Client: The target is a Mov34/MPN/PAD-1 family protein from Bacillaceae: MSDKDIIIPQSIYSELIEKNRDLLPFEGCGILSGSNRYVKTAWYLDNELRSPNRFFVNKQIVEDTVMKIQEKQEDILAVYHTHPNTSAIPSSLDLKNHIDNEIDMVIISFKYKEPILKWYSIHGVKYAERLFLIDKL

The starting nanobody, numbered sequentially, is: QVQLQESGGGLVQPGGSLRLSCAASGSISSFVLTGWYRQAPGKQRELVAAILSSGKTFYADSVKGRFTISRDNAKNTVYLQMNSLKPEDTAVYYCTALSNEGLLFYWGQGTQVTVSS

Structure prediction before any mutation:
């Protein structure tokens, strides 16, 4: 990721919140793609596991999604998942399995009445929050 | 935990060839995607080539016709054959794999490719 701020269009930000709210009490997951740290597309994937710290998506669905991202000439910017009942903080298991991950992690928490979205870079067993701006178009 | 180890980098003259290898500690057929990214000094990491579990391949426009990605499932190894190398291909090349379990990307430590006279 470069030294520029992450930019999320208002429509995508709102859709992320509402589509994943509709999945409660189940965890949602998916991919954010775009270019130059600008989110262009959100991909909502069906998580087949009920686990607080693991996600399983049908392999063919992930393959089809990656193909569509490539056809749009976009890059994978982040993988997101939701925390229906916990804060928007990466779990220790999430960090234990990351060493030098160039793909960012996004967590959307529904713990409180107001949902919280956080964008993280992962550096080995450490993480750092990235600031993002919402683009009203 | 999956580990990826690259090899085959080095110094080569323009017009030459190299073959990169990426050995995986687990079965490469279990990943949705395996592939290669590269990063030149001061630049962002960019996709070079990828092969999907289905066998379908993708290439960056800058390498189409010169580079070929392939895999050997029995050896748990992905290869990048790089022909007609140019100075612009100079970079650290990273192997990557995408798992559909947790939507996790795994990365190797990289191997240096230098194309110069």
């Amino acid at each position: 990721m470069s030294d520029k701020d992450i930019i999320i269009p208002q429509s995508i930000y709102s859709e992320l919140i509402e589509k994943n709210r509709d999945l409660l009490p189940f965890e949602g997951c998916g991919i954010l793609s775009g270019s130059n740290r600008y989110v262009k597309t959100a991909w909502y994937l069906d998580n087949e596991l009920r686990s607080p710290n693991r996600f399983f998506v049908n392999k063919q669905i992930v393959e089809d999604t990656v193909m569509k991202i490539q056809e749009k000439q976009e890059d994978i910017l982040a993988v997101y998942h939701t925390h229906p009942n916990t804060s928007a903080i990466p779990s220790s298991l999430d960090l234990k399995n990351h060493i030098d991950n160039e793909i960012d992690m996004v967590i959307i928490s529904f713990k409180y009445k107001e949902p919280i979205l956080k964008w993280y870079s992962i550096h080995g067993v450490k993480y750092a929050e990235r600031l993002f701006l919402i683009d009203k178009l | 935990q999956v580990q990826l180890q690259e090899s085959g980098g080095g110094l080569v003259q323009p017009g030459g060839s190299l073959r990169l290898s990426c050995a995986a500690s687990g079965s490469i057929s279990s990943f949705v995607l395996t592939g290669w990214y590269r990063q030149a000094p001061g630049k962002q990491r960019e996709l070079v080539a990828a092969i999907l579990s289905s066998g379908k391949t993708f290439y960056a426009d800058s390498v189409k016709g010169r580079f070929t990605i392939s895999r050997d499932n029995a050896k748990n190894t992905v290869y990048l054959q790089m022909n007609s190398l140019k100075p612009e291909d100079t970079a650290v090349y990273y192997c990557t794999a995408l798992s559909n379990e947790g939507l996790l990307f795994y990365w190797g430590q990289g191997t240096q490719v230098t194309v110069s006279s």

Consultant: All structures here are models, so every effect on binding is a prediction, not a measurement.

Client: What does F105I do? The binder's Phe105, in CDR3, rests against the target's Ile76 and Ile103.

Consultant: The variant is a poorer predicted binder than the start, with no reliable pose. A smaller, branched side chain probably covers those isoleucines less well than a flat ring.

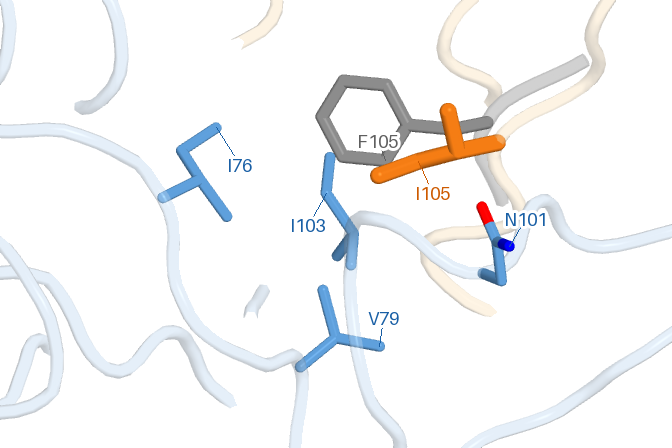
F105I beside target Ile76 and Ile103, with the old side chain gray, the new one orange and target residues blue. Each close-up shows one of several predicted models, with close polar atoms joined by dashes; the description keeps to bonds found in a majority of the models.

Client: And N100S? Asn100 in CDR3 pairs backbones with the target's Val57, makes another hydrogen bond to that backbone, and contacts Lys59 and Val62.

Consultant: A large predicted loss, with the placement left uncertain. Serine may be too short to supply the amide's hydrogen bond.

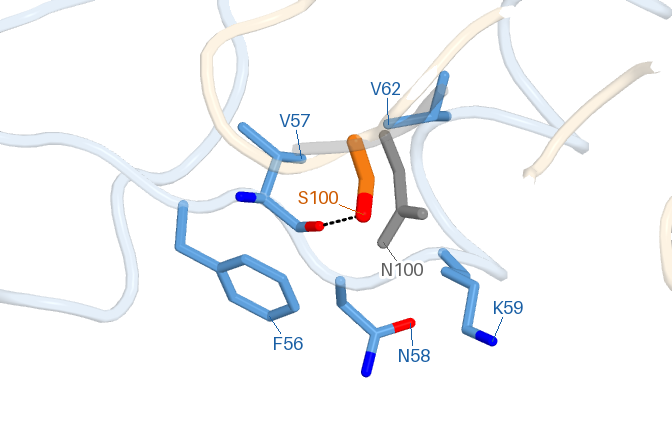
N100S near target Val57, Lys59 and Val62.

Client: What about N100D, at that same contact with the target's Val57?

Consultant: It scores far below the start and lacks a dependable pose. Aspartate matches asparagine in size but cannot donate a side-chain hydrogen bond, which suggests a donor matters here.

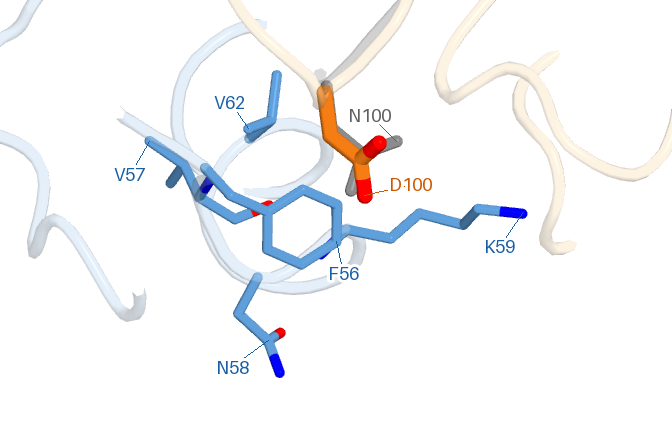
N100D with target Phe56, Val57 and Lys59.

Client: How does V32L fare? Val32 in CDR1 nestles against the target's Lys59, Val62 and Glu63.

Consultant: It is a much poorer predicted binder, without a convincing pose. Leucine is also hydrophobic, so the likely problem is too little room against this helix.

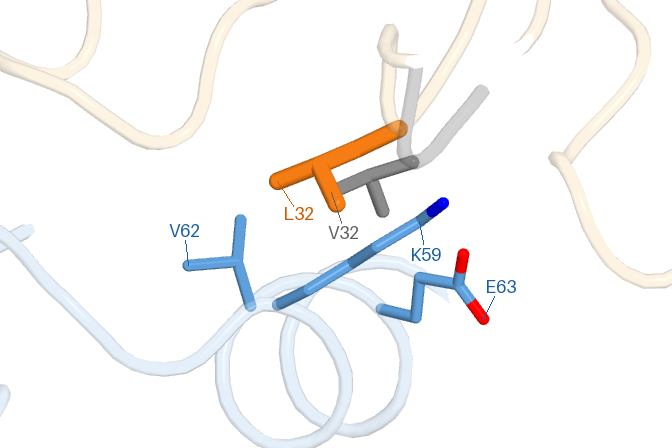
V32L against target Lys59, Val62 and Glu63.

Client: And S54L? Ser54 in CDR2 hydrogen-bonds to the target's Glu63 through both side chain and backbone.

Consultant: That brings a predicted loss. Leucine only grazes the target's Gln60 and Glu63, and both bonds disappear. Binder Trp107 gains contact with target Asn101, but that apparently cannot replace a hydroxyl paired with a carboxylate.

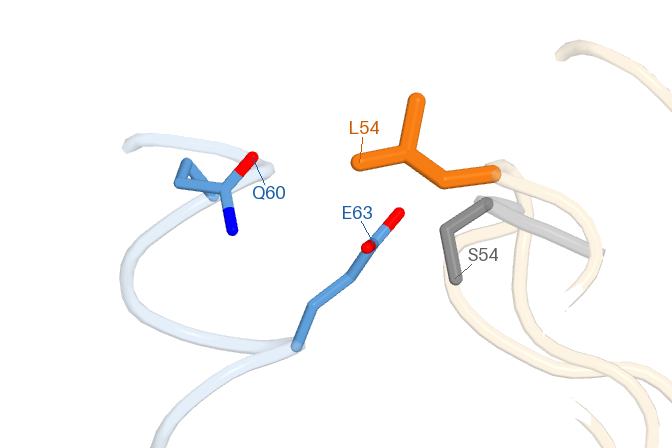
S54L near target Gln60 and Glu63.

Client: What about S54T+F105L, altering the binder's contacts with target Glu63 and with Ile76 and Ile103?

Consultant: The pair scores far below the start, with no trustworthy pose. Threonine keeps a hydroxyl while leucine removes a ring, but this variant alone cannot separate their effects.

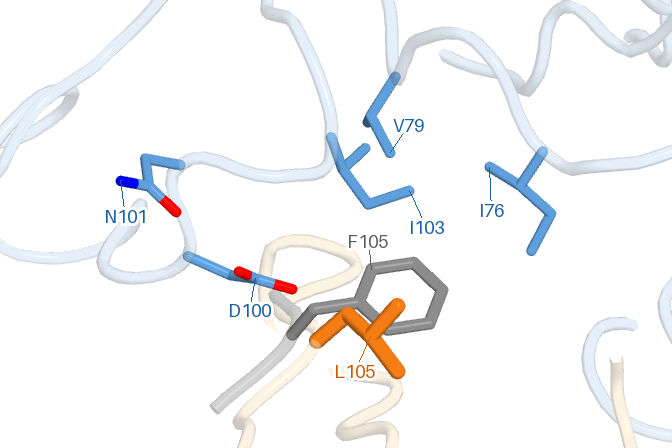
The F105L edit of the pair, near target Ile76 and Ile103.

Client: And L98V? Leu98 in CDR3 only brushes the target's Val62 and Val66.

Consultant: It is a poorer predicted binder. Valine just reaches Val62, and contacts shift elsewhere. Some form, such as binder Leu47 with target Gln70, but binder Ser29 and Ser54 lose backbone hydrogen bonds and Leu52 leaves target Met67. Leu98 may help position the loops.

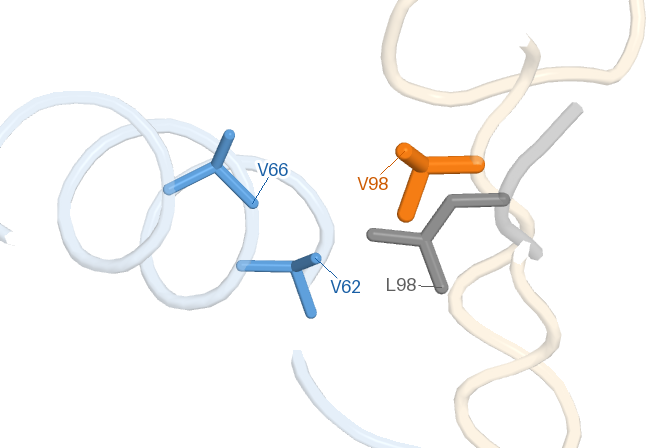
L98V beside target Val62 and Val66.

Client: What does F105L do alone, replacing the ring on the target's Ile76 and Ile103?

Consultant: The predicted loss is large, and no pose is credible. This edit could therefore account for the earlier pair's result. Hydrophobicity alone seems insufficient here.

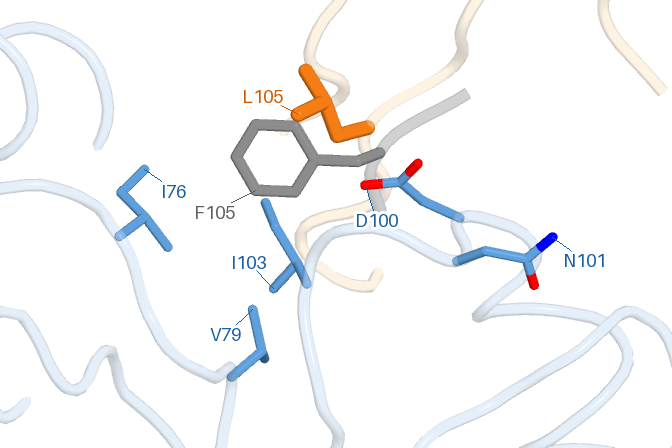
F105L with target Ile76, Val79 and Ile103.

Client: And F105Y, facing the same two isoleucines?

Consultant: It scores below the start. Tyrosine keeps both contacts and adds a backbone hydrogen bond with target Asn101, while binder Asn100 reaches target Phe56. These contacts don't explain the loss, though a hydroxyl may be costly in nonpolar surroundings.

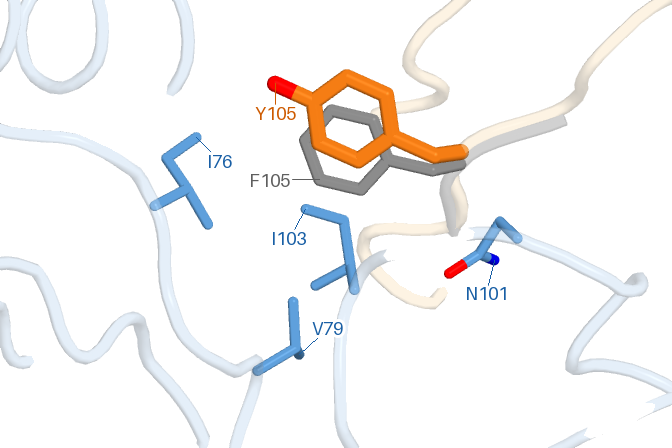
F105Y near target Ile76, Asn101 and Ile103.

Client: How about L52H+K56W in CDR2? Leu52 lies against the target's Glu63 and Met67, and Lys56 against Met67.

Consultant: Together they make a much poorer predicted binder whose position is unclear. Histidine's polarity or tryptophan's bulk could disturb the packing around Met67, but neither is isolated.

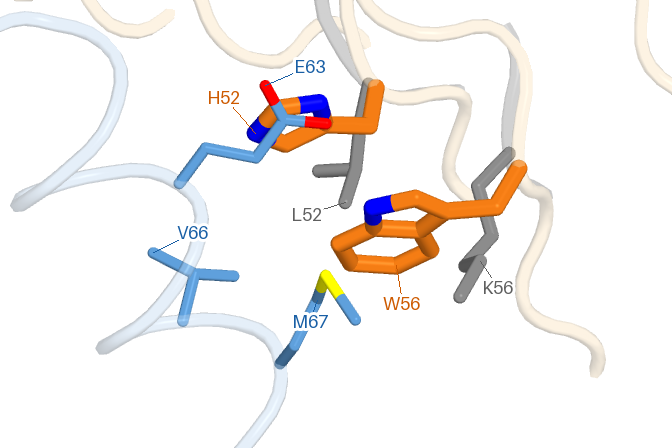
L52H+K56W laid onto the earlier design's pose, near target Glu63, Val66 and Met67.

Client: And V32M, where the binder's valine meets target Lys59, Val62 and Glu63?

Consultant: A large predicted loss, with no settled pose. Flexible methionine fares like leucine, supporting the idea that this spot needs a short side chain.

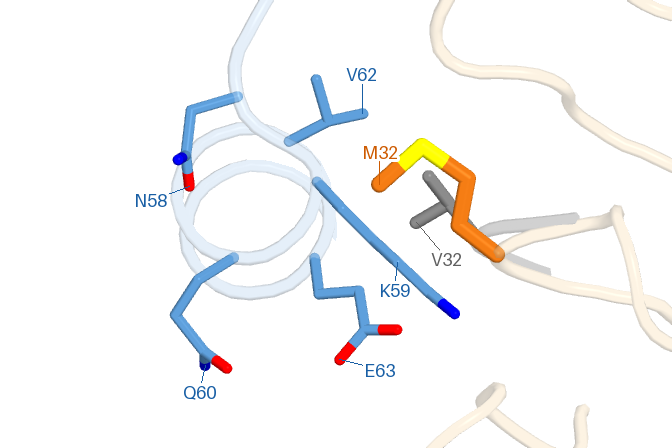
V32M beside target Lys59, Val62 and Glu63.

Client: What about V32M+L52D, which also replaces the leucine touching target Glu63 and Met67?

Consultant: This scores far below the start, again without a reliable pose. Aspartate could repel Glu63, but V32M already gives a large loss alone, so its share is unknown.

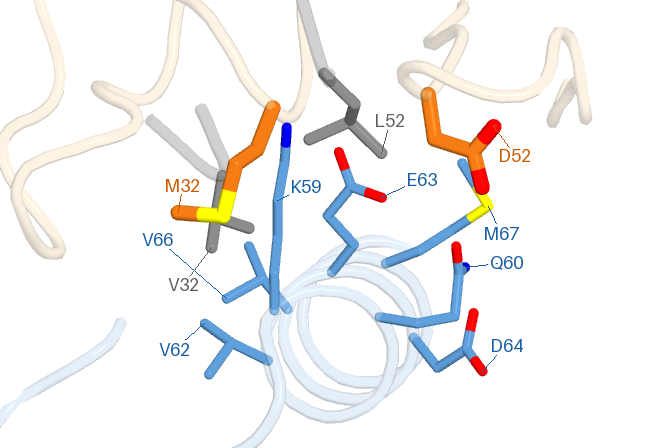
V32M+L52D near target Val62, Glu63 and Met67.

Client: And F58L? Phe58 in CDR2 leans on the target's Met67 and Gln70.

Consultant: It is a better predicted binder and becomes the running best. Leucine only lightly touches the target's Val66, Met67 and Gln70, while binder Leu104 gains contact with target His98. Perhaps less bulk lets the nanobody settle differently, though the contacts give no clear reason.

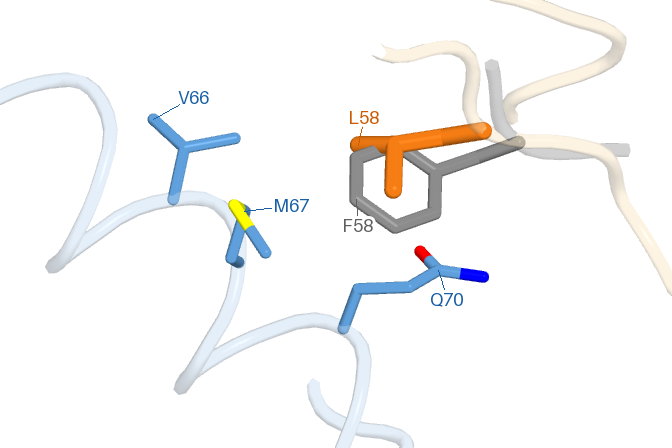
F58L near target Val66, Met67 and Gln70.

Client: What does N100G do on that background? Asn100 bonds to the target's Val57 and touches Phe56, Lys59 and Val62.

Consultant: It scores far below the running best, with an uncertain pose. Glycine removes the side chain and may loosen the loop. Like serine and aspartate, it lacks the amide that seems important here.

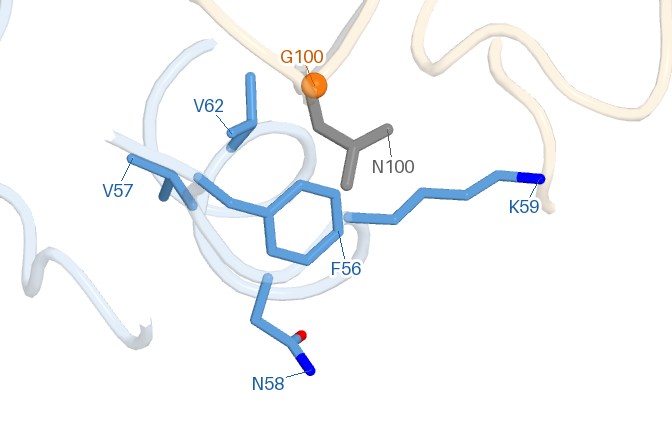
N100G with target Phe56, Val57 and Val62.

Client: And E101D? In the running best, Glu101 in CDR3 forms a salt bridge with the target's Arg54 and rests on Phe56.

Consultant: A predicted gain, so the edit is carried forward. Aspartate keeps both interactions. Binder Phe105 and Trp107 gain hydrogen bonds with target Asn101, while binder Tyr106 and Trp107 lose contact with target Ile99 and Asp100, respectively. The shorter acid may seat CDR3 more favorably.

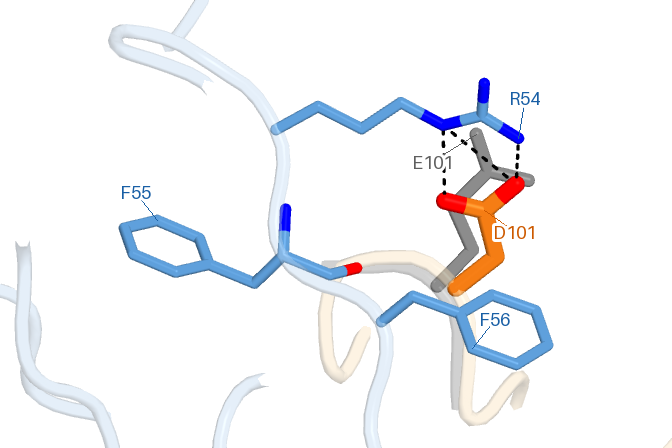
E101D beside target Arg54 and Phe56.

Client: How does F31Y+L104I fare? Phe31 in CDR1 skims the target's Lys59, and Leu104 in CDR3 contacts Asn97.

Consultant: It scores above the running best and takes its place. Both new residues keep those contacts, while a few others disappear, including binder Ser29's bond to Lys59. The contacts don't explain the gain, and neither edit can be credited alone.

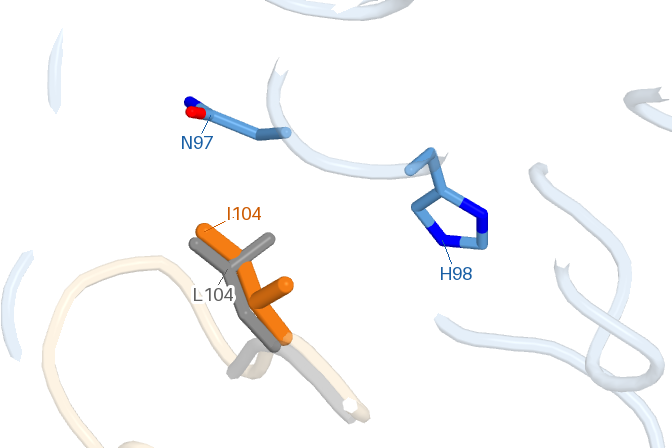
The L104I edit of the pair, near target Asn97 and His98.

Client: And L52F+K56R? Both old binder residues touch the target's Met67, and Leu52 also meets Glu63.

Consultant: Predicted binding is about level, so the running best stays. Phenylalanine adds contact with target Val66, and arginine forms salt bridges with target Glu63 and Asp64. However, binder Ser53 and Ser54 each lose a hydrogen bond to Glu63, possibly offsetting the additions.

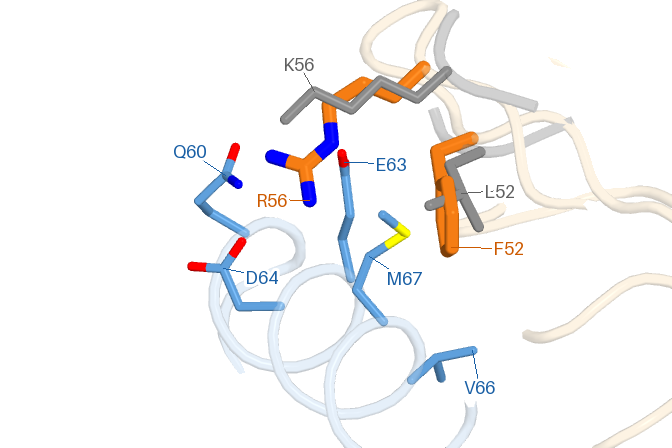
L52F+K56R near target Glu63, Asp64, Val66 and Met67.

Client: What about K56R alone, replacing the lysine on the target's Met67?

Consultant: There is essentially no predicted change, and it isn't kept. Arginine retains Met67 and bridges to Glu63 and Asp64 with the serine bonds intact. Exposed salt bridges may barely repay the cost of shedding water.

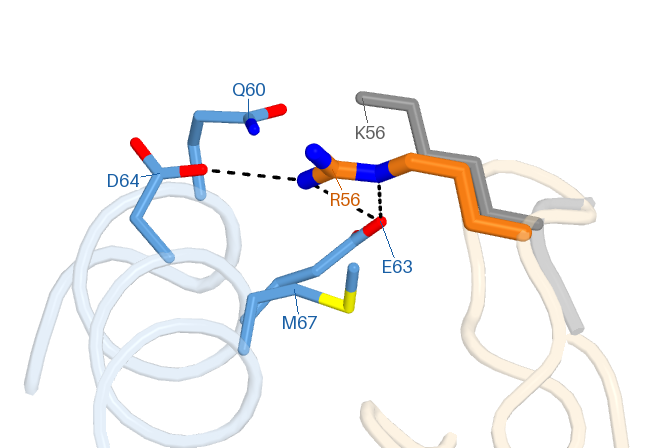
K56R beside target Glu63, Asp64 and Met67.

Client: Which design is best overall?

Consultant: The one carrying F31Y+F58L+E101D+L104I, a far better predicted binder than the start, with a confidently modeled interface: QVQLQESGGGLVQPGGSLRLSCAASGSISSYVLTGWYRQAPGKQRELVAAILSSGKTLYADSVKGRFTISRDNAKNTVYLQMNSLKPEDTAVYYCTALSNDGLIFYWGQGTQVTVSS

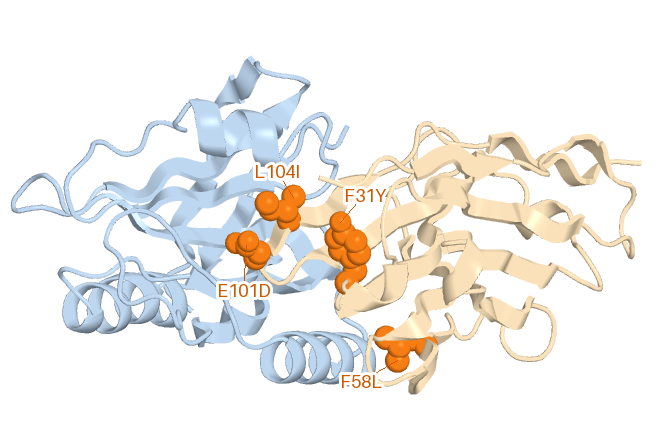
The final complex, with the target pale blue, the binder pale orange and side chains differing from the start as orange spheres.

Client: So what does this target want from a binder?

Consultant: The predictions favor a CDR3 that pairs backbones with the target's Phe55 and Val57, through binder Gly102 and Asn100, with the asparagine's amide preserved. They favor a short acid at binder position 101 facing target Arg54, and phenylalanine at 105 over target Ile76 and Ile103. Binder Leu103, never varied, sits among hydrophobic target residues including Leu45, Val57 and Val79.

Along the target helix bearing Glu63, they favor compact Val32 and hydrogen-bonding Ser54 on the binder, with leucine at 58 and 98. Binder Tyr31 and Ile104 are supported only as a pair. They disfavor longer side chains at 32, leucine at 54, and aliphatic residues or tyrosine at 105, while extra salt bridges from 56 bring no predicted advantage.